The binder covers a patch of β-sheet on a bacterial MoaD/ThiS family protein, where hydrophobic side chains are bordered by polar and charged residues, many of them in loops. It is a minibinder of 64 residues that meets this surface with two helices and their adjoining loops.

Target sequence: MSTGTATVRVELFGVPQLLTGRRQVEVPGRTLREVAGALAREFPALAGSVVDPATGWINGGYLFVVDGRFTRDPSCPVGPESSVLLVSAQAGGAS

Starting binder: SPENFSEEELETMKIAAQIIADYARFRGEKLSKGARKLIEYFIENTDSEEAKKIFSEALEELSN

Computed backbone of the complex, before any changes:
């Protein structure tokens, strides 16, 4: 029976995948904000470019998907059973 | 619909869905549960019949 600290599995697509070299990672956190902070701490390449150190949240051009649903809510609860994706979404004015 | 995504959110979700599908094809892998749900939700919420067709075909291709 496992008694370890619960982690959230985060699948990485686009820039986050390229910067970490990882298809998926496991980090602690009970909300998306905590997950974002843990991602930046554990993977410094994400700090600045993907996660803004001033806000502790993801920059524009990225999004979280939790259990198939897009969310911008840093308070969104997550746990070991959650499906969490972090995706580059290069929406913008440049064609 | 007021309980649904804005046009900007739908476009962001479409781009994310496309990136996810492209990665699955490149890797020769099937979609994860969360990836499939995102694509399904986009299909349910888009007004574009062309996008519904494209992403429904992606689901069929990448779910097995």
């Amino acid at each position: 029976m496992s008694t370890g600290t619960a982690t959230v599995r985060v699948e990485l697509f686009g820039v986050p995948q390229l910067l970490t070299g990882r298809r998926q990672v496991e980090v602690p956190g009970r909300t998306l904000r905590e997950v974002a902070g843990a991602l930046a701490r554990e993977f410094p390449a994400l700090a600045g470019s993907v996660v803004d150190p001033a806000t502790g949240w993801i920059n524009g051009g990225y999004l979280f998907v939790v259990d198939g649903r897009f969310t911008r809510d840093p308070s969104c609860p997550v746990g070991p059973e959650s499906s969490v994706l972090l995706v580059s979404a290069q929406a913008g004015g440049a064609s | 619909s007021p309980e649904n995504f804005s046009e900007e959110e739908l476009e962001t979700m479409k781009i994310a869905a496309q990136i996810i599908a492209d990665y699955a094809r490149f890797r020769g892998e099937k979609l994860s549960k969360g990836a499939r749900k995102l694509i399904e939700y986009f299909i349910e919420n888009t007004d574009s019949e062309e996008a519904k067709k494209i992403f429904s075909e992606a689901l069929e291709e990448l779910s097995n």

All structures and binding outcomes here are computed predictions, and none has been measured. Each round makes one or more changes to the best binder so far, called the baseline.

Q: In what direction, if any, would changing threonine 12 to serine move predicted binding?

A: It stays put, and the baseline keeps threonine. In the binder's first helix, Thr12 rests against target Leu63, whereas serine hydrogen-bonds to the backbone of target Ala89. That bond may offset the packing lost here and the contacts lost elsewhere.

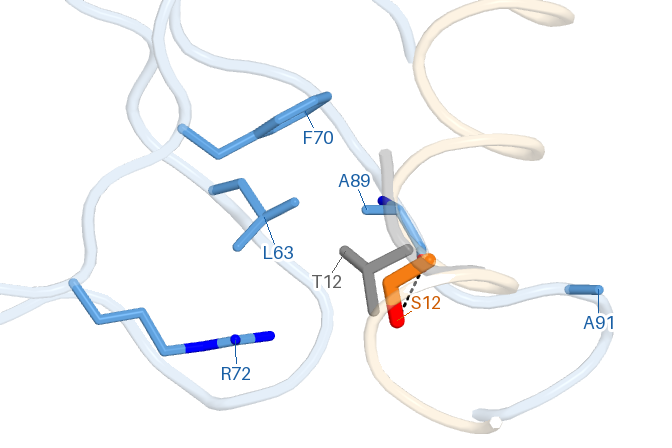
Threonine 12 to serine, with the old side chain gray, the new one orange, and target residues including Leu63 and Ala89 blue. Dashes in these pictures mark polar contacts in a single prediction; the discussion ignores those that don't recur across predictions.

Q: Does changing tyrosine 23 to asparagine and glutamate 29 to glutamine make the binder stickier?

A: No, it is predicted to be less sticky, and cannot be placed reliably. In the baseline, binder Tyr23 touches target Phe13 and hydrogen-bonds to target Gln17, while binder Glu29 forms a salt bridge with target Arg23. Disturbing either could be responsible.

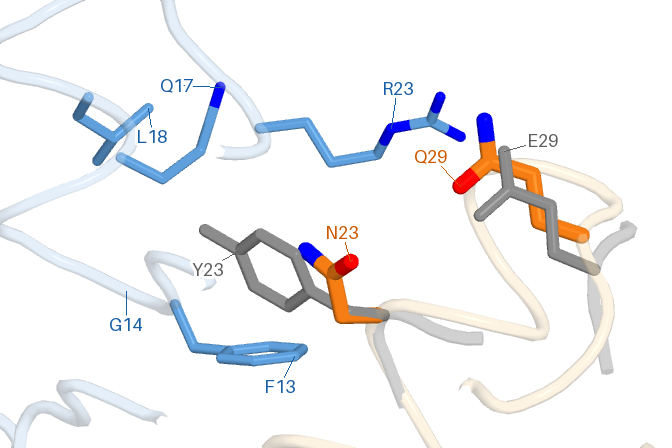
Tyrosine 23 to asparagine and glutamate 29 to glutamine, with target Phe13, Gln17 and Arg23.

Q: Is changing glutamate 9 to histidine and tyrosine 23 to glutamate expected to increase affinity?

A: No, similar affinity is expected, and neither change is kept. Binder position 9 still lies against target Phe70. Binder Glu23 keeps touching target Phe13 and trades tyrosine's bond to target Gln17 for one to the target's Gly14 backbone and a salt bridge with its Arg23. Losses elsewhere may cancel any benefit.

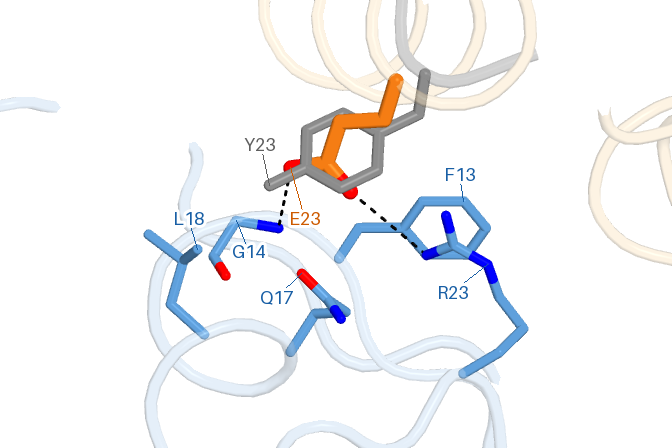
Tyrosine 23 to glutamate, with target Phe13, Gly14, Gln17 and Arg23.

Q: If we change glycine 34 to asparagine, do we lose affinity?

A: Yes, predicted affinity falls, and the binding pose becomes uncertain. Gly34, in the binder's second helix, hydrogen-bonds through its backbone to target Ser83. So close an approach probably leaves little room for a side chain.

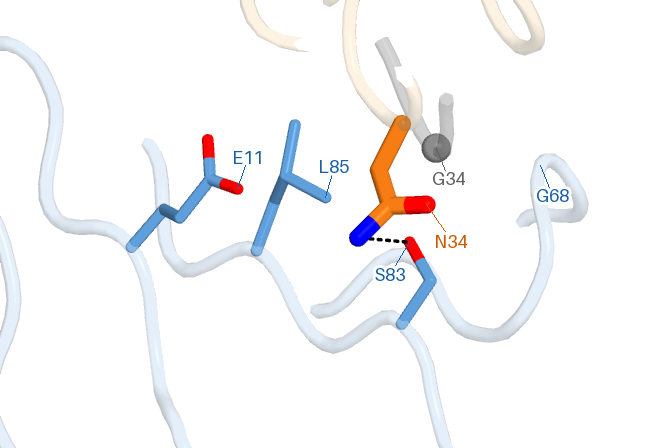
Glycine 34 to asparagine, with target Gly68, Ser83 and Leu85.

Q: Does changing phenylalanine 5 to tyrosine and glutamate 9 to leucine weaken or strengthen the binder's grip?

A: It weakens the predicted grip. Both original residues lean on Phe70 in a target loop. The variant has no dependable pose, and the effects of its two changes cannot be separated.

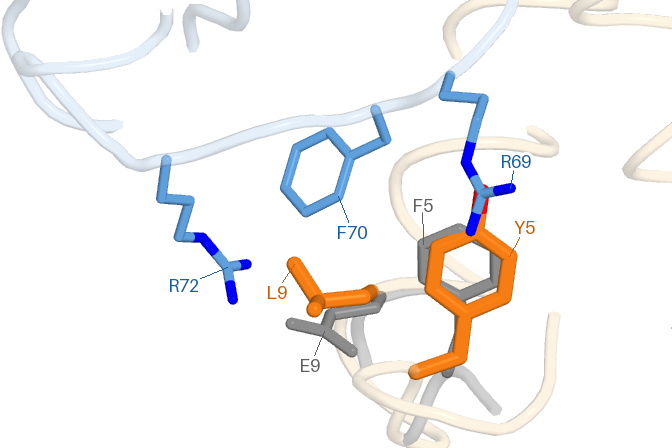
Phenylalanine 5 to tyrosine and glutamate 9 to leucine, laid onto the earlier design's pose beside target Arg69, Phe70 and Arg72.

Q: Would changing isoleucine 20 to valine and lysine 37 to glutamate give me a better binder?

A: No, the prediction is an equivalent binder, so the baseline stands. The smaller valine still reaches target Phe13. Binder Lys37 lies against target Asp67, which glutamate only grazes, perhaps because like charges repel.

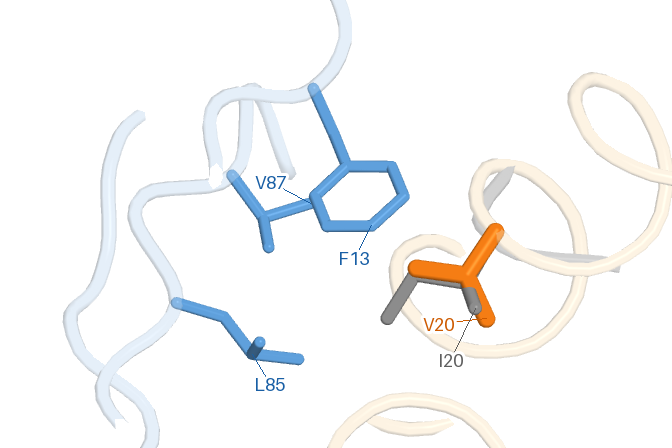
Isoleucine 20 to valine, with target Phe13, Leu85 and Val87.

Q: Which way, if at all, does changing tyrosine 23 to aspartate move binding?

A: Upward in the prediction, and Asp23 joins the baseline. Aspartate stays against target Phe13 but gives up tyrosine's hydrogen bond to target Gln17, so the contacts do not explain the gain. A short acidic side chain may suit the positive charge of nearby target Arg23.

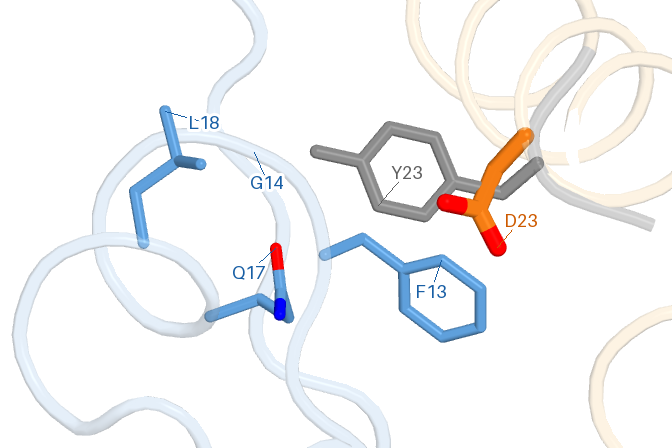
Tyrosine 23 to aspartate, with target Phe13 and Gln17.

Q: Is the binder stickier after changing isoleucine 15 to histidine and glutamate 29 to aspartate?

A: No, it is modelled as less sticky. Binder Ile15 spans target Ala89, Gln90 and Ala91, of which histidine touches only the last. In the binder's loop, Asp29 loses the salt bridge to target Arg23, plausibly because it is shorter than glutamate. Either loss could matter.

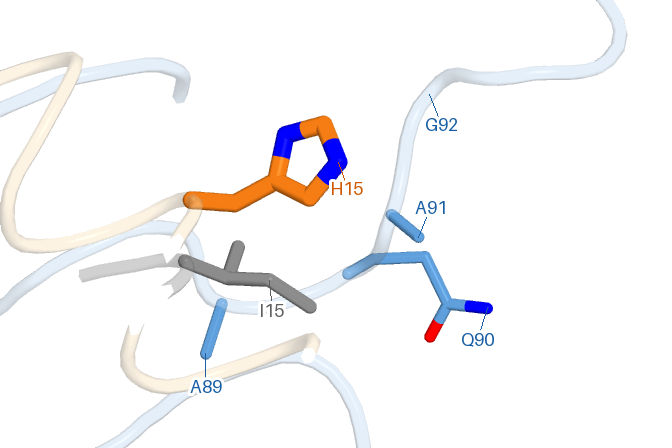
Isoleucine 15 to histidine, with target Ala89, Gln90 and Ala91.

Q: Should we expect higher affinity from changing tyrosine 41 to leucine?

A: No, a decrease is expected. From the binder's second helix, Tyr41 lies along target Arg69 and hydrogen-bonds to it. Leucine touches target Gly68 instead, and with neither ring nor hydroxyl it is probably a poorer partner for arginine.

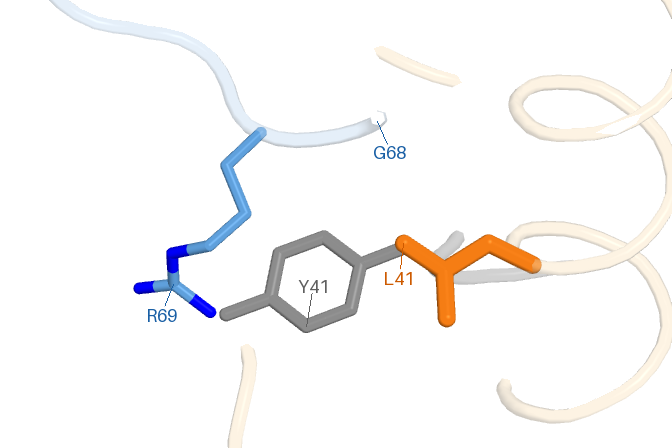
Tyrosine 41 to leucine, with target Gly68 and Arg69.

Q: Do we lose affinity by changing leucine 38 to isoleucine?

A: Yes, computed affinity falls sharply, and no trustworthy pose emerges. Binder Leu38 sits against target Val65 and Gly68. Isoleucine is the same size but branches nearer the backbone, which suggests that shape matters here.

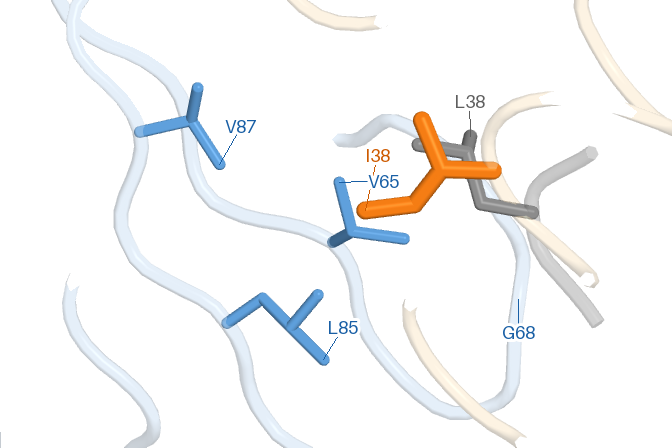
Leucine 38 to isoleucine, with target Val65 and Gly68.

Q: Could you tell me whether changing threonine 12 to serine and arginine 27 to tyrosine weakens or strengthens the grip?

A: It greatly strengthens the predicted grip, and both changes enter the baseline. Like arginine, binder Tyr27 hydrogen-bonds to target Gln17 and rests on target Arg23, but it no longer brings two positive charges together. Binder position 12 only brushes the target either way. Since serine alone made no difference earlier, relief of that repulsion is the likelier cause.

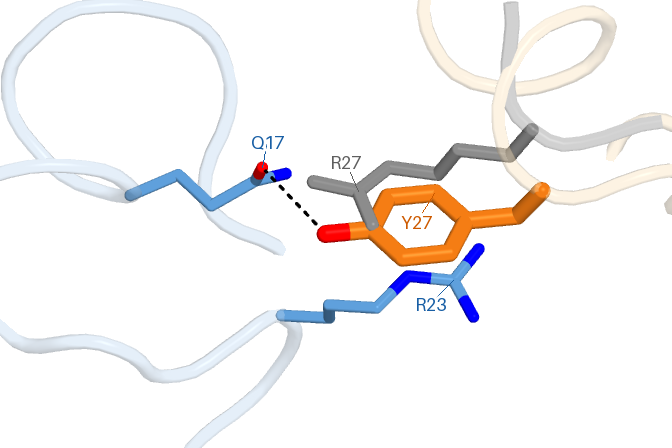
Arginine 27 to tyrosine, with target Gln17 and Arg23.

Q: Would I get a better binder by changing isoleucine 19 to glutamine?

A: No, an equivalent one is predicted, and isoleucine stays. Glutamine preserves the contacts with target Phe13 and Ser88 and adds hydrogen bonds to the backbone of target Gly14 and Ser88. These may only repay the cost of taking its amide out of water.

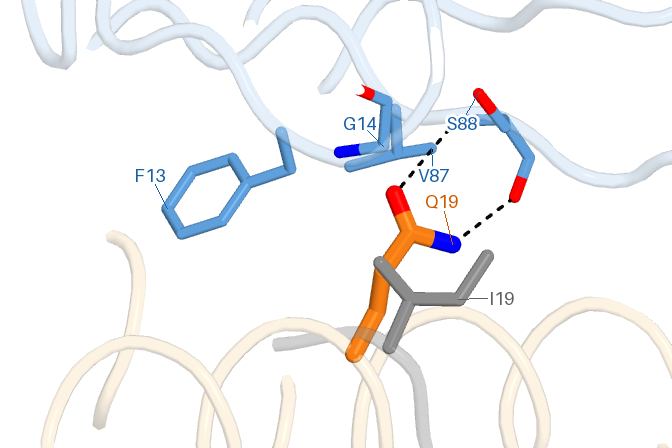
Isoleucine 19 to glutamine, with target Phe13, Gly14 and Ser88.

Q: In what direction, if any, does binding move on changing tyrosine 27 to glutamine and glycine 34 to serine?

A: Steeply downward, by the prediction. Binder Gln27 still touches target Arg23 but lacks the bond to target Gln17, and binder Asp23 loses a salt bridge that it makes to target Arg23 in the baseline. Serine gains hydrogen bonds to target Ser83 and the target's Gly68 backbone, yet the pair fares badly, and neither change can be singled out.

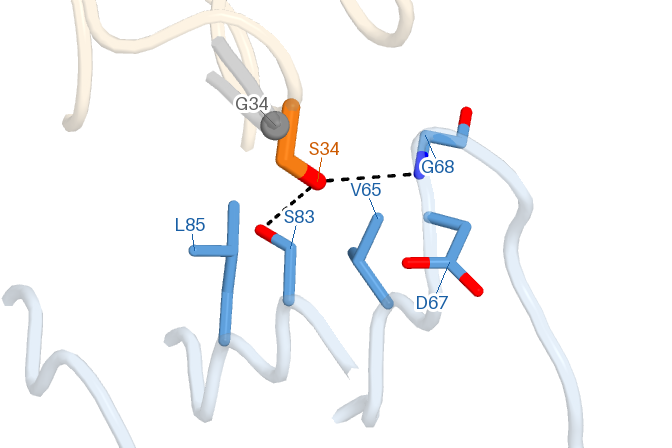
Glycine 34 to serine, with target Gly68, Ser83 and Leu85.

Q: Does changing serine 12 to tyrosine make the binder stickier?

A: No, it is predicted to be far less sticky. Tyrosine presses on target Leu63, Ala89 and Gln90, where serine makes little contact, but binder Glu9 parts from target Phe70. Given that serine and threonine both fit, the bulky ring may be nudging the first helix out of position.

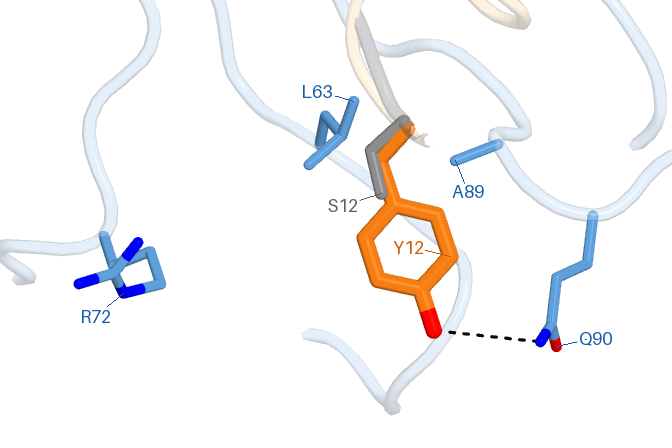
Serine 12 to tyrosine, with target Leu63, Ala89 and Gln90.

Q: Is changing isoleucine 20 to leucine expected to raise affinity?

A: No, a large decrease is expected. Leucine keeps target Phe13 but shifts from target Val87 to Leu85, while binder Ile19 loses touch with that phenylalanine. Valine was tolerated in an earlier pair, so this site seems to prefer a side chain branched next to the backbone.

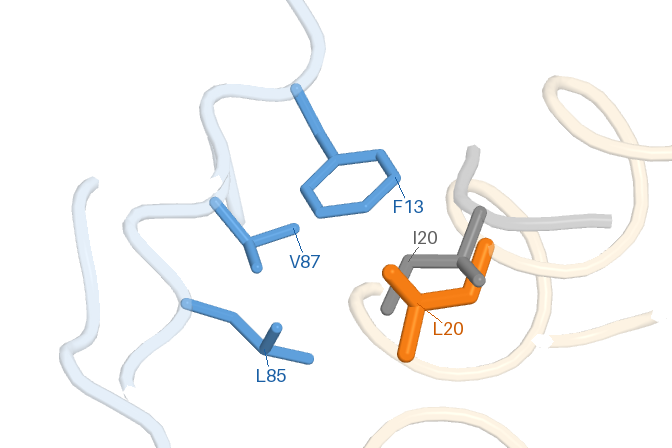
Isoleucine 20 to leucine, with target Phe13, Leu85 and Val87.

Q: If we change tyrosine 27 to aspartate, is affinity lost?

A: Yes, predicted affinity drops a long way. Aspartate forms a salt bridge with target Arg23, but binder Glu29 loses its own, and tyrosine's bond to target Gln17 disappears. With binder Asp23 and Glu29 already nearby, another acid may simply compete for the same arginine.

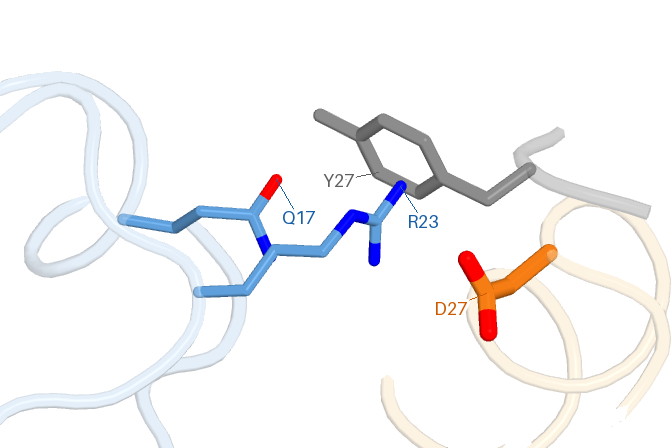
Tyrosine 27 to aspartate, with target Gln17 and Arg23.

Q: Is the grip weakened or strengthened by changing isoleucine 20 to leucine and leucine 38 to valine?

A: The modelled grip is greatly weakened, and the pose is too uncertain to read. In the baseline, binder Ile20 covers target Phe13 and Val87, and binder Leu38 meets target Val65. Leucine at 20 is very costly alone, so valine's share is unknown.

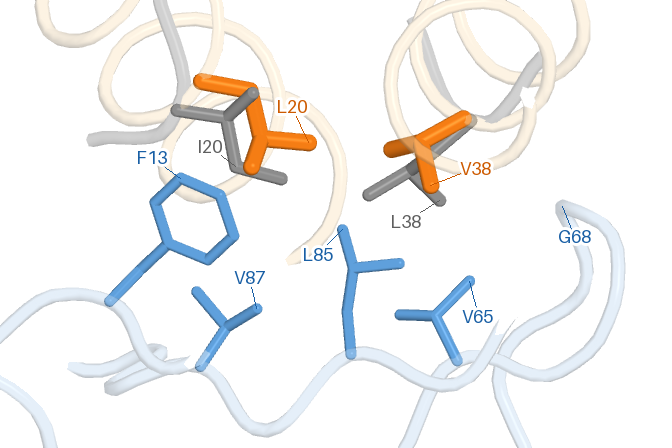
Isoleucine 20 to leucine and leucine 38 to valine, with target Phe13, Val65 and Val87.

Q: Would ordering the changes alanine 16 to valine and tyrosine 27 to glutamine give me a better binder?

A: No, a far worse one is predicted. Binder Val16 keeps alanine's contact with target Val87 and adds target Phe70, but binder Ile15 and Ile19 lose target Ala89 and Ser88, respectively. Binder positions 23 and 27 both lose their hydrogen bonds to target Gln17. Crowding, the missing bonds or both could be at work.

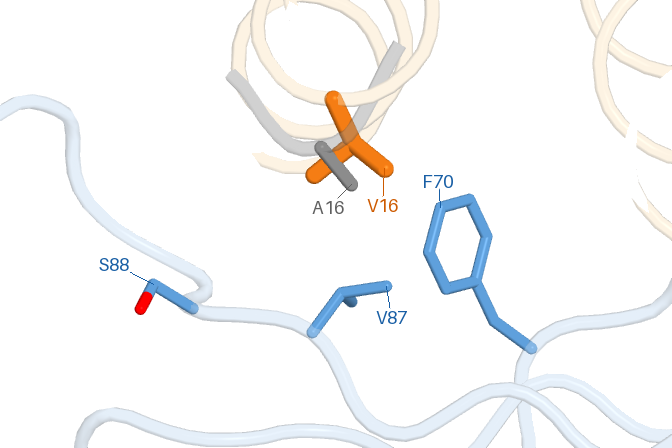
Alanine 16 to valine, with target Phe70, Val87 and Ser88.

Q: Which way, if any, would changing leucine 38 to phenylalanine move binding?

A: Strongly upward in the prediction, and Phe38 enters the baseline. The ring keeps leucine's contact with target Val65 and extends to target Gly68, while binder Ala16 settles against target Leu63. Binder Tyr41 loses its hydrogen bond to target Arg69, but fuller coverage of the hydrophobic surface appears to outweigh that.

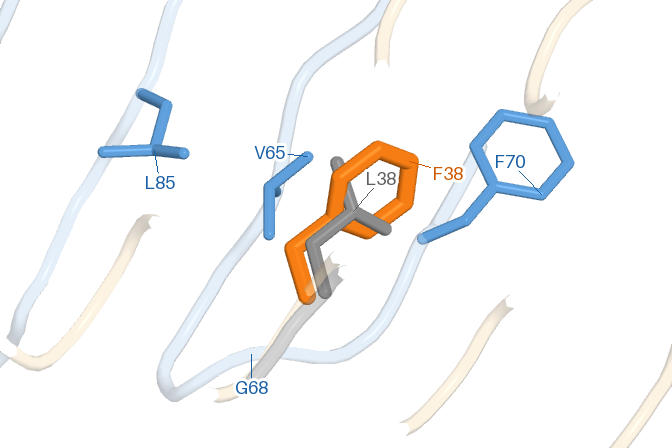
Leucine 38 to phenylalanine, with target Val65, Gly68, Phe70 and Leu85.

The best design overall combines threonine 12 to serine, tyrosine 23 to aspartate, arginine 27 to tyrosine and leucine 38 to phenylalanine. It is predicted to bind far better than the start, with a confidently modelled interface.

Final binder: SPENFSEEELESMKIAAQIIADDARFYGEKLSKGARKFIEYFIENTDSEEAKKIFSEALEELSN

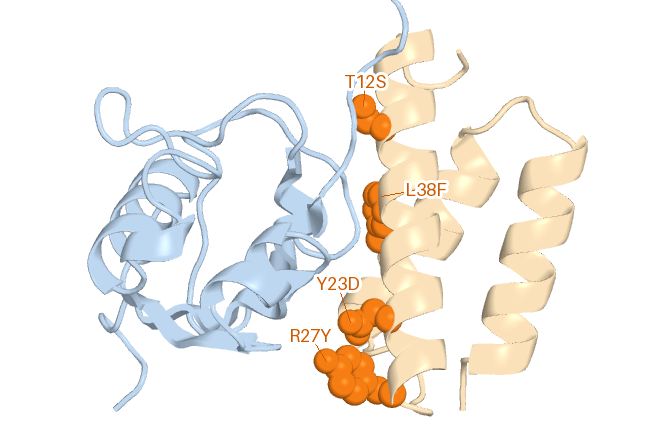
The whole final complex, with the target pale blue, the binder pale orange and side chains that differ from the start as orange spheres.

Against this target, the predictions favor a closely fitted hydrophobic center: binder Phe38 over target Val65 and Gly68, and a β-branched residue at binder position 20 over target Phe13 and Val87. Binder position 19 accepts isoleucine or glutamine. Small residues are favored at binder positions 12 and 34, and possibly 16.

At the rim, they favor binder Asp23, Tyr27 and Glu29 around target Gln17 and Arg23, an uncharged ring flanked by two acids, along with binder Tyr41 against target Arg69. Binder Phe5, Glu9 and Ile15 cover the target's loops, though the evidence for these and for Glu29 comes only from paired changes.

The predictions disfavor arginine or aspartate at binder position 27, a bulky ring at 12, leucine at 20 and isoleucine at 38. They also give little reason to add a hydrogen bond or salt bridge at the expense of contacts already in place.